# Designing a minibinder for a PPOX class F420-dependent oxidoreductase

The target is a PPOX class F420-dependent oxidoreductase from Chloroflexota.

Target sequence: MAKQSLVERIPESHRYLLADETQAFAWVAAVMPGGGPQLTAVWFNTDGEHILFGTSTGAAKYRYFKANDRVAVSIPDPRDPYKYIQLRGRVELTEEGAVEHTHALSRKYTGQDFNIAPGSVRVMYKVKPQRITLWPPGS

Starting binder sequence: SEKDEEIERLKAELRKIIAPLLKEFEKNPGETAKEGIKKIMKVVEKFAKKKGRKLDDFEDVLPVAINRARLIEEERNK

A model of the two together, with the target as the first chain:
């Protein structure tokens, strides 16, 4: 039997943060060489099971996640810094579908396809949540 | 790495270029967030080319700037 999807694990009070029209951003923490954290904002969406974001293979985050797949994500309400979804988990990297995903994210946030540079190789990051926390607590 | 540190310095420079664009957008009630975002994207693309870099290196500057433009538009429309 399938376990609950990511969306099903998030209560109605916070589910709107994943919706495309909300245009929230994901703040993604990666582990750098030496153990220090990197925290940056990224465009994201979801397939119902994962939080999805992307970079090229030239990005620092690509190297960090290749070396250490531990990830934390915070998705705050754009208008309310005290309302958010946080999760910790693991990230899987894939090139499969990454170009199409890059364009989908660009359309979500800018209304246009992304200008992928010649020679750029896109990577999609699939965050599988292990722990989810909310503030305020979901109702 | 030294490459990562250089890119971070360039991002800081880019943010200084974007900040005035957001201020101009805030003062121009006839300009939509969509139009303002297009200007931001063009500036980031031109900056990357000028520095011999790919747009990809500056992707993480975009979410905050775009969010700010949309919040400005929403506040103006109240």
């Amino acid at each position: 039997m399938a376990k609950q999807s990511l969306v099903e694990r998030i209560p109605e009070s916070h589910r709107y943060l994943l919706a495309d029209e909300t245009q929230a951003f994901a703040w993604v923490a990666a582990v750098m060489p030496g153990g220090g954290p990197q925290l940056t904002a990224v465009w994201f969406n979801t397939d119902g099971e994962h939080i999805l974001f992307g970079t090229s293979t030239g990005a620092a985050k690509y190297r960090y996640f290749k070396a250490n797949d531990r990830v934390a994500v915070s998705i705050p309400d754009p208008r309310d810094p005290y309302k958010y979804i946080q999760l910790r988990g693991r990230v899987e990297l894939t090139e499969e579908g990454a170009v199409e995903h890059t364009h989908a994210l660009s359309r979500k946030y800018t209304g246009q396809d992304f200008n992928i540079a010649p020679g750029s190789v896109r990577v999609m990051y699939k965050v599988k949540p292990q722990r989810i926390t909310l503030w305020p607590p979901g109702s | 790495s030294e490459k990562d540190e250089e890119i971070e310095r360039l991002k800081a420079e880019l943010r200084k270029i974007i900040a005035p664009l957001l201020k101009e957008f805030e003062k121009n009630p006839g300009e939509t967030a969509k139009e303002g975002i297009k200007k931001i994207m063009k500036v980031v693309e031109k900056f990357a080319k000028k520095k011999g870099r790919k747009l990809d290196d500056f992707e993480d500057v975009l979410p905050v700037a775009i969010n700010r433009a949309r919040l400005i538009e929403e506040e103006r429309n109240k």

All structures and binding outcomes here are computed predictions, and none has been measured experimentally.

## Round 1

Problem: In the binder's third helix, I66 rests against target W43, while R70 hydrogen-bonds to target Q23 and the backbone of target Y109. What follows from I to P at position 66 and R to Y at position 70?

Solution: Predicted binding is much weaker, with no reliable placement of the binder. Proline may disrupt the helix, and tyrosine may miss arginine's hydrogen bonds.

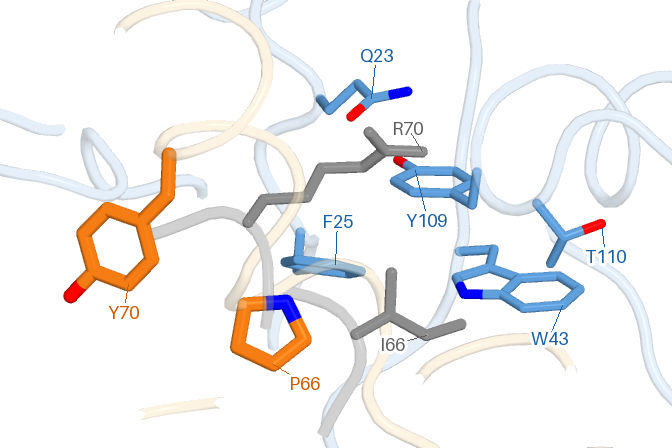
I to P at 66 and R to Y at 70, overlaid on the parent's pose near target Q23, W43 and Y109, with old side chains gray, new ones orange and target residues blue. Only one of the repeated predictions is pictured each time, with dashes for its possible hydrogen bonds; the discussion ignores those that don't recur across predictions.

## Round 2

Problem: Binder L55 lies against target loop residues F114 and N115, and binder P63 nestles among target F25, A41, V42 and W43. How do L to V at position 55 and P to R at position 63 fare?

Solution: The modelled interface deteriorates sharply, leaving the pose uncertain. Arginine is probably too long and polar for proline's hydrophobic niche, and valine may fall short of the loop.

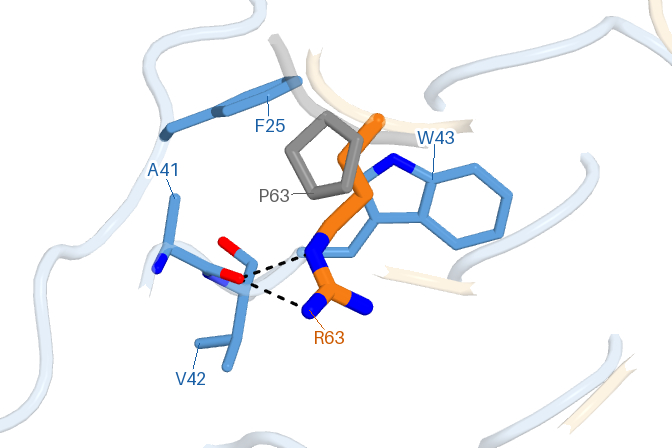
P to R at 63, with target F25, A41, V42 and W43.

## Round 3

Problem: Binder K38, in the second helix, grazes target Q112, and binder L62 leans on target W43. What happens with K to D at position 38 and L to Q at position 62?

Solution: The variant is a poorer predicted binder and has no dependable pose. Glutamine's polar amide likely suits tryptophan less than leucine does, though the charge reversal could also contribute.

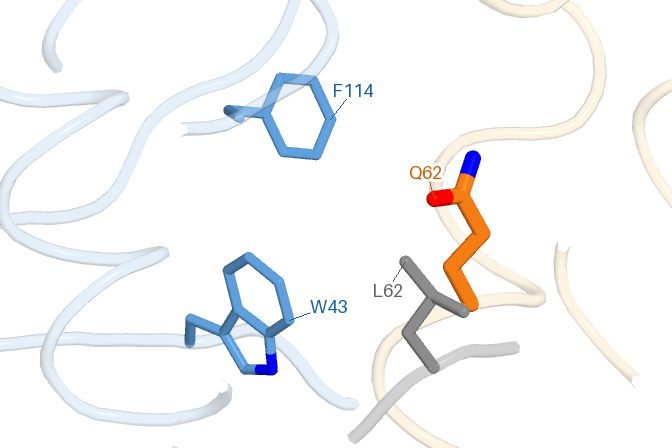
L to Q at 62, beside target W43 and F114.

## Round 4

Problem: Binder D60 lightly brushes target strand residues T40 and A41, and binder I66 meets target W43. What is the effect of D to Q at position 60 and I to K at position 66?

Solution: The pair is predicted to be very harmful, and no convincing complex forms. Lysine may bring an unwelcome charge to a hydrophobic patch, or the acid at 60 may be missed.

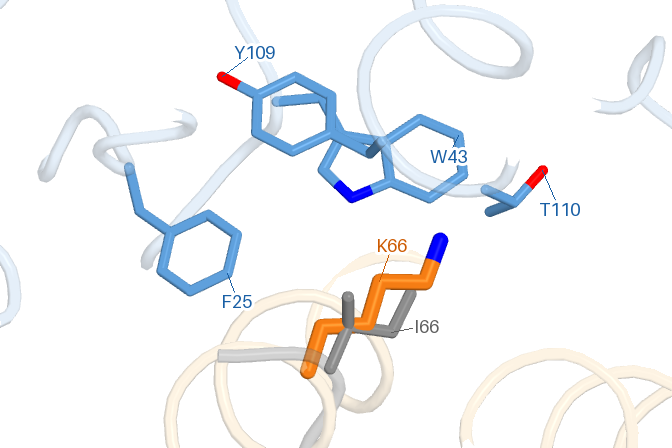
I to K at 66, among target F25, W43, Y109 and T110.

## Round 5

Problem: Binder I37, in the second helix, sits against target T110. Binder E59 touches target F114 and forms a salt bridge with target R122. What comes of I to H at position 37 and E to D at position 59?

Solution: Predicted binding weakens greatly, and the binder's placement is unresolved. Aspartate keeps the charge but may lack the reach, while histidine makes a nonpolar side chain more polar.

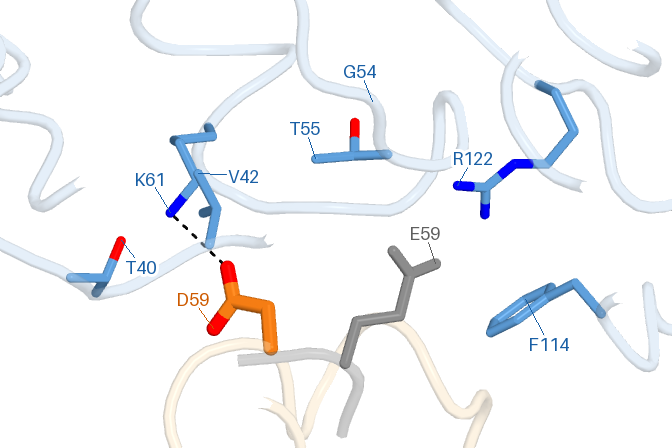
E to D at 59, near target K61, F114 and R122.

## Round 6

Problem: Binder M41 also contacts target T110, and binder L71 lies along target R79. How does the design respond to M to Y at position 41 and L to W at position 71?

Solution: The modelled interface deteriorates, with no trustworthy pose. Either bulky ring could crowd a site that previously held a slimmer side chain.

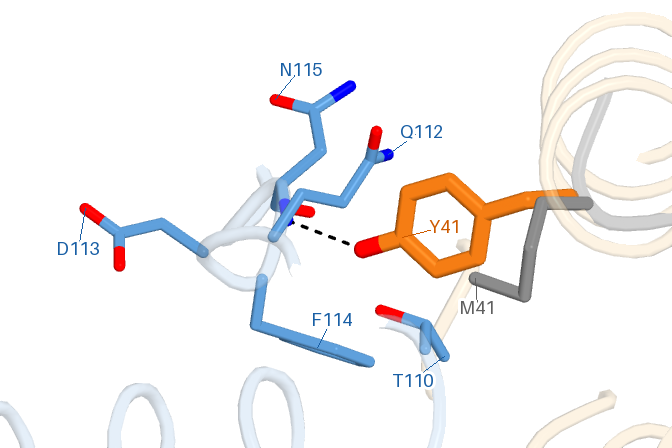
M to Y at 41, near target T110, Q112 and F114.

## Round 7

Problem: Binder D4, in the first helix, forms a salt bridge with target R63, and binder P63 fills the niche by target F25 and W43. What do D to H at position 4 and P to R at position 63 do?

Solution: This is a far poorer predicted binder, without a credible pose. Arginine at 63 also featured in round 2, making it a suspect, but histidine gives up a favorable charge too.

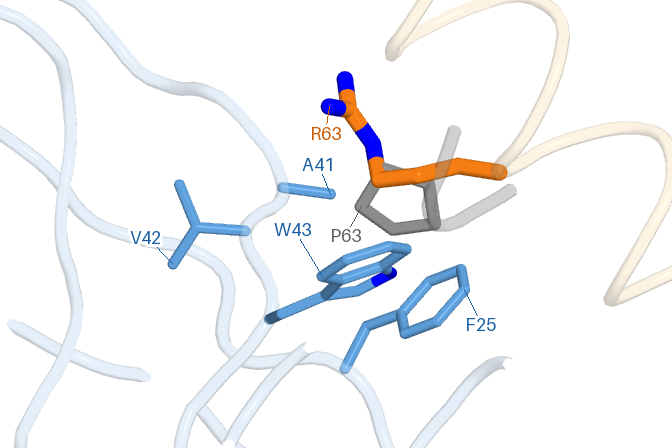
P to R at 63, facing target F25, A41, V42 and W43.

## Round 8

Problem: Consider again binder D4, paired with target R63, and binder P63, against target F25 and W43. What about D to A at position 4 and P to I at position 63?

Solution: Predicted binding is weaker, and the pose is again doubtful. Isoleucine is hydrophobic, but its branched shape may fit less well than proline's compact ring. Alanine also cannot make the salt bridge.

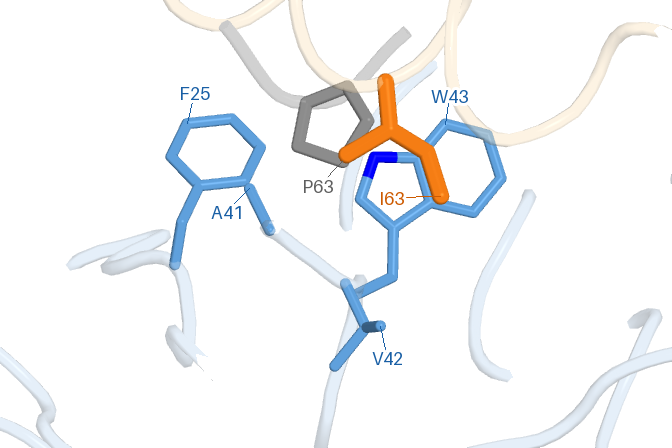
P to I at 63, amid target F25, A41, V42 and W43.

## Round 9

Problem: Near the end of the third helix, binder L71 touches target R79 and binder E74 forms a salt bridge with it. What results from L to R at position 71 and E to N at position 74?

Solution: The replacements are predicted to be harmful, and the binder finds no settled position. Adding a positive charge while removing a negative one probably makes this stretch less attractive to the target's arginine.

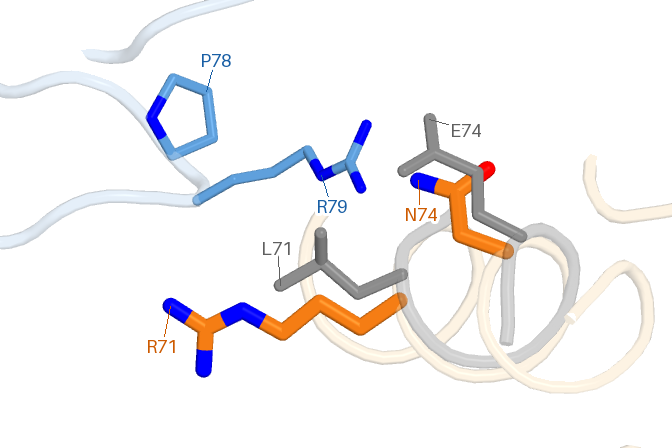
L to R at 71 and E to N at 74, by target P78 and R79.

## Round 10

Problem: Binder D4 pairs with target R63, while binder K38 only skims target Q112. How do D to A at position 4 and K to H at position 38 compare with the parent sequence?

Solution: The modelled interface deteriorates badly and yields no reliable contacts. Losing the salt bridge is a plausible cause, though position 38 may matter more than its faint contact suggests.

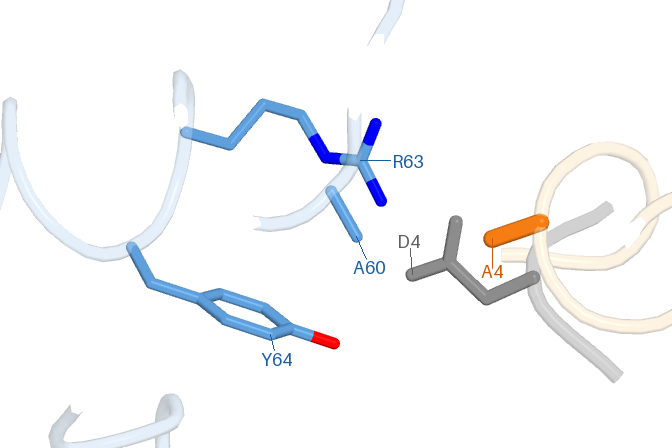
D to A at 4, near target A60, R63 and Y64.

## Round 11

Problem: Binder D60 just reaches target T40 and A41, and binder L71 rests on target R79. What follows from D to E at position 60 and L to A at position 71?

Solution: Predicted binding is about the same, so the parent sequence stays. Binder E60 brushes the same residues and also target K61. Binder A71 makes no lasting contact, binder E74 now lies against target R79, and binder V64 loses target W27. Leucine at 71 seems dispensable here, perhaps because E74 compensates.

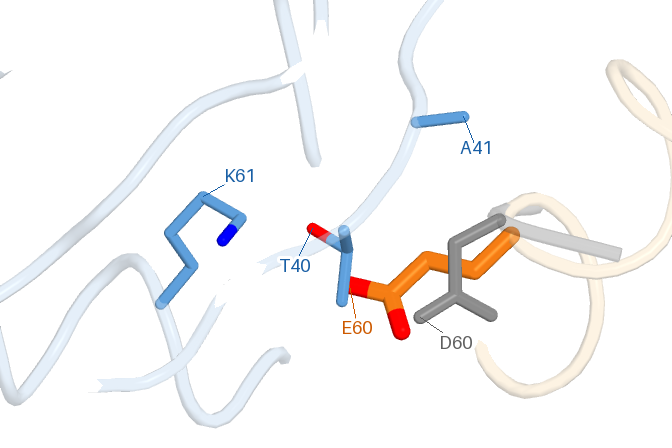
D to E at 60, with target T40, A41 and K61.

## Round 12

Problem: Binder D57, in the third helix, has no persistent target contact, whereas binder P63 sits against target F25, A41, V42 and W43. What happens with D to K at position 57 and P to F at position 63?

Solution: The variant is a much poorer predicted binder, and its pose is uncertain. Phenylalanine may overfill the niche, although the charge reversal at 57 cannot be excluded.

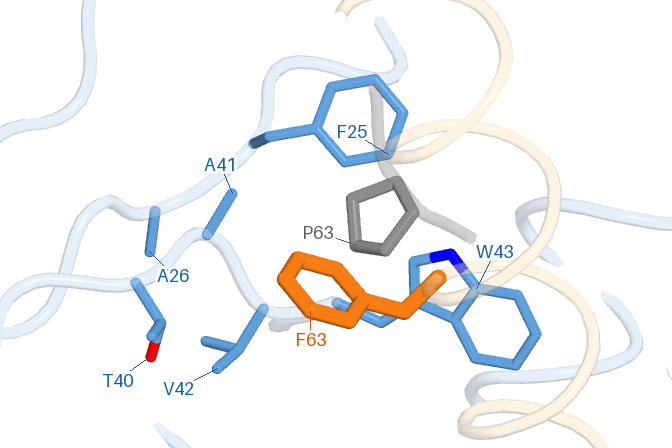
P to F at 63, overlaid on the parent's pose near target F25, A41, V42 and W43.

## Round 13

Problem: Binder E59 engages target F114 and R122, one helical turn from binder P63 in its niche by target W43. What is the effect of E to Y at position 59 and P to Y at position 63?

Solution: Predicted binding is far weaker, with no believable docking. Tyrosine at 59 forfeits the salt bridge, and at 63 it is probably too large.

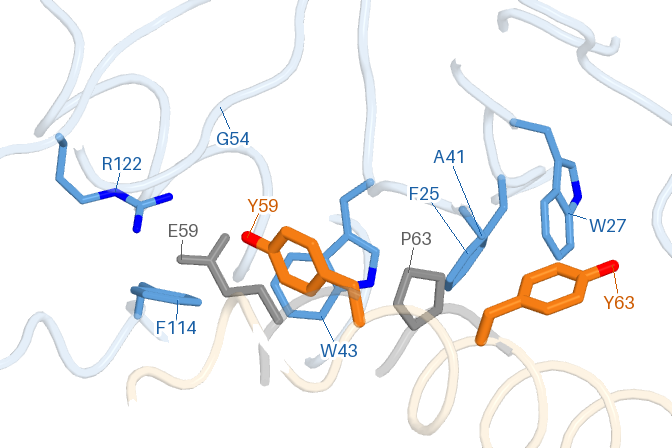
E to Y at 59 and P to Y at 63, near target F25, W43, F114 and R122.

## Round 14

Problem: Binder S1, at the chain's tip, makes no regular target contact, and binder L62 adjoins target W43. How do S to R at position 1 and L to Q at position 62 fare?

Solution: They are predicted to be strongly harmful, leaving no dependable pose. As in round 3, glutamine may be too polar. The drop is larger here, perhaps because the new arginine is repelled by target R63.

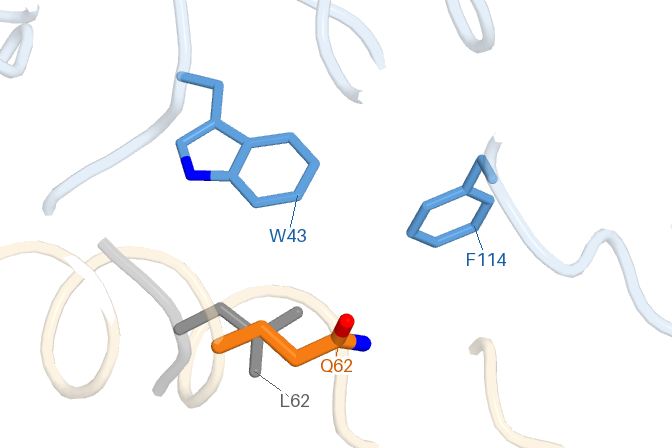
L to Q at 62, near target W43 and F114.

## Round 15

Problem: Binder D4 pairs with target R63, and binder R70 hydrogen-bonds to target Q23 and Y109. What comes of D to H at position 4 and R to F at position 70?

Solution: The modelled interface deteriorates severely, and the binder cannot be placed reliably. Both replacements likely sacrifice polar interactions, since histidine has no negative charge and phenylalanine's ring cannot stand in for arginine as a hydrogen-bond donor.

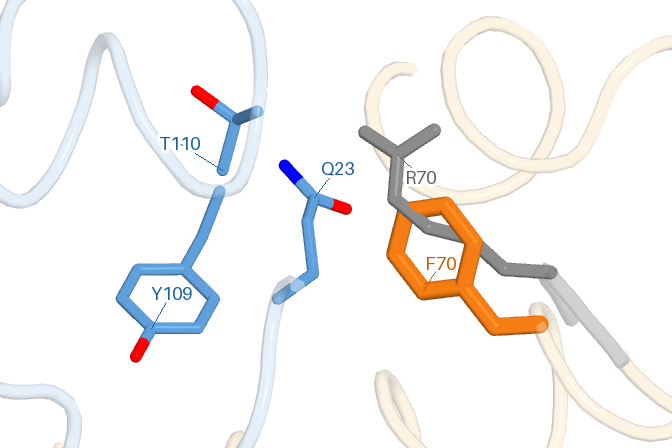
R to F at 70, with target Q23, Y109 and T110.

## Round 16

Problem: Binder D4 makes its salt bridge with target R63, while binder L55 covers target F114 and N115. What do D to G at position 4 and L to E at position 55 do?

Solution: Predicted binding is weaker, and no firm pose emerges. Glycine removes the acid and may loosen the helix, while glutamate is probably a poor partner for the aromatic ring.

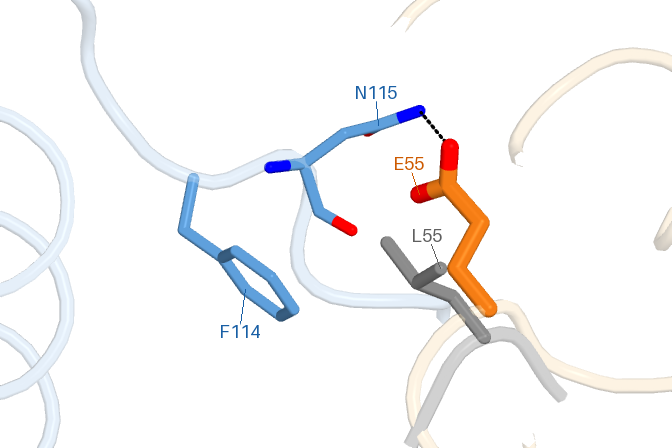
L to E at 55, beside target F114 and N115.

## Round 17

Problem: Neither binder S1 nor binder F25, in the first helix, has a stable target contact. What results from S to N at position 1 and F to S at position 25?

Solution: The variant is a much better predicted binder and becomes the parent sequence. Binder N1 grazes target R63, while binder S25 stays out of contact. Binder I66 loses target W43, and binder R70 loses its bond to the target Y109 backbone and sits near the like-charged target R79. These contacts do not explain the gain. An effect on the binder's own fold is possible, but neither replacement can be credited alone.

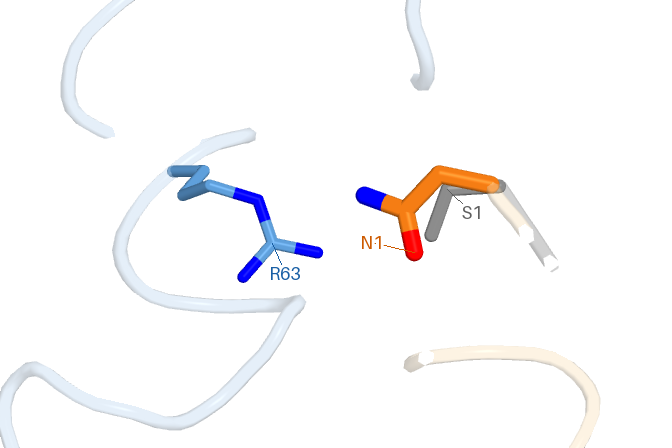
S to N at 1, with target R63.

## Round 18

Problem: In the new parent sequence, binder K38 skims target Q112 and binder L62 rests on target W43. What follows from K to A at position 38 and L to I at position 62?

Solution: Predicted binding becomes much weaker, and the pose is unreliable. Isoleucine is as hydrophobic as leucine, so shape may matter at 62. However, every variant lacking K38 has also fared worse.

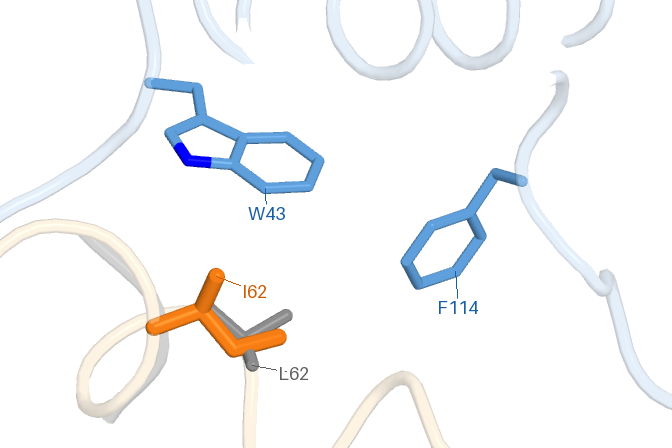
L to I at 62, next to target W43 and F114.

## Round 19

Problem: Binder E24, in the first helix, and binder K46, in the second, make no sustained contact with the target. What happens with E to K at position 24 and K to D at position 46?

Solution: The modelled interface improves, and both replacements are kept. Neither new residue settles against the target, but binder I66 regains target W43. The charge reversals may act indirectly by adjusting how the binder's helices sit together.

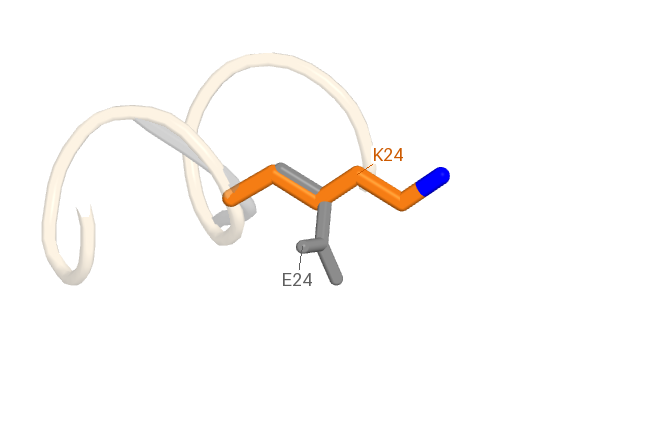
E to K at 24, with no target residue close enough to be drawn.

## The best design and what the predictions favor

The round 19 design is the best overall, with a confidently modelled interface and much stronger predicted binding than the start. It carries S to N at position 1, E to K at position 24, F to S at position 25 and K to D at position 46.

Final binder sequence: NEKDEEIERLKAELRKIIAPLLKKSEKNPGETAKEGIKKIMKVVEDFAKKKGRKLDDFEDVLPVAINRARLIEEERNK

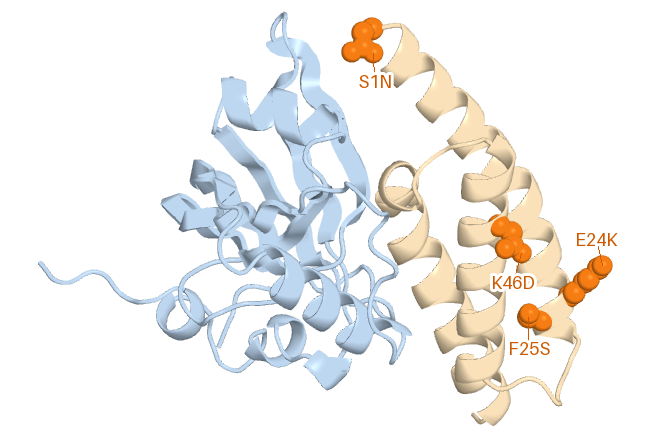
The whole final complex, with the target pale blue, the binder pale orange and side chains that differ from the start as orange spheres.

Replacements always came in pairs, so preferences at single positions are inferences. The predictions favor a third helix with a closely fitted nonpolar face. Binder P63 supplies a compact ring among target F25, A41, V42 and W43. Binder L62 and I66 cover target W43, binder V64 meets target F25 and W27, and binder L55 lies against target F114. From the second helix, binder I37 and M41 add nonpolar contact with target T110.

Around this face, the predictions favor acids opposite the target's arginines: binder D4 for target R63, binder D56 and E59 for target R122, and binder E74 for target R79. Binder R70 provides a hydrogen bond to target Q23.

They disfavor larger side chains at binder position 63, polar ones at 55, 62 and 66, aromatics at 70, and loss of the acids at 4, 59 and 74. Even conservative replacements at 55, 59 and 62 appear in poorer variants, although glutamate at 60 with alanine at 71 is tolerated. The predicted gains come from keeping the contact residues intact and changing positions that scarcely meet the target.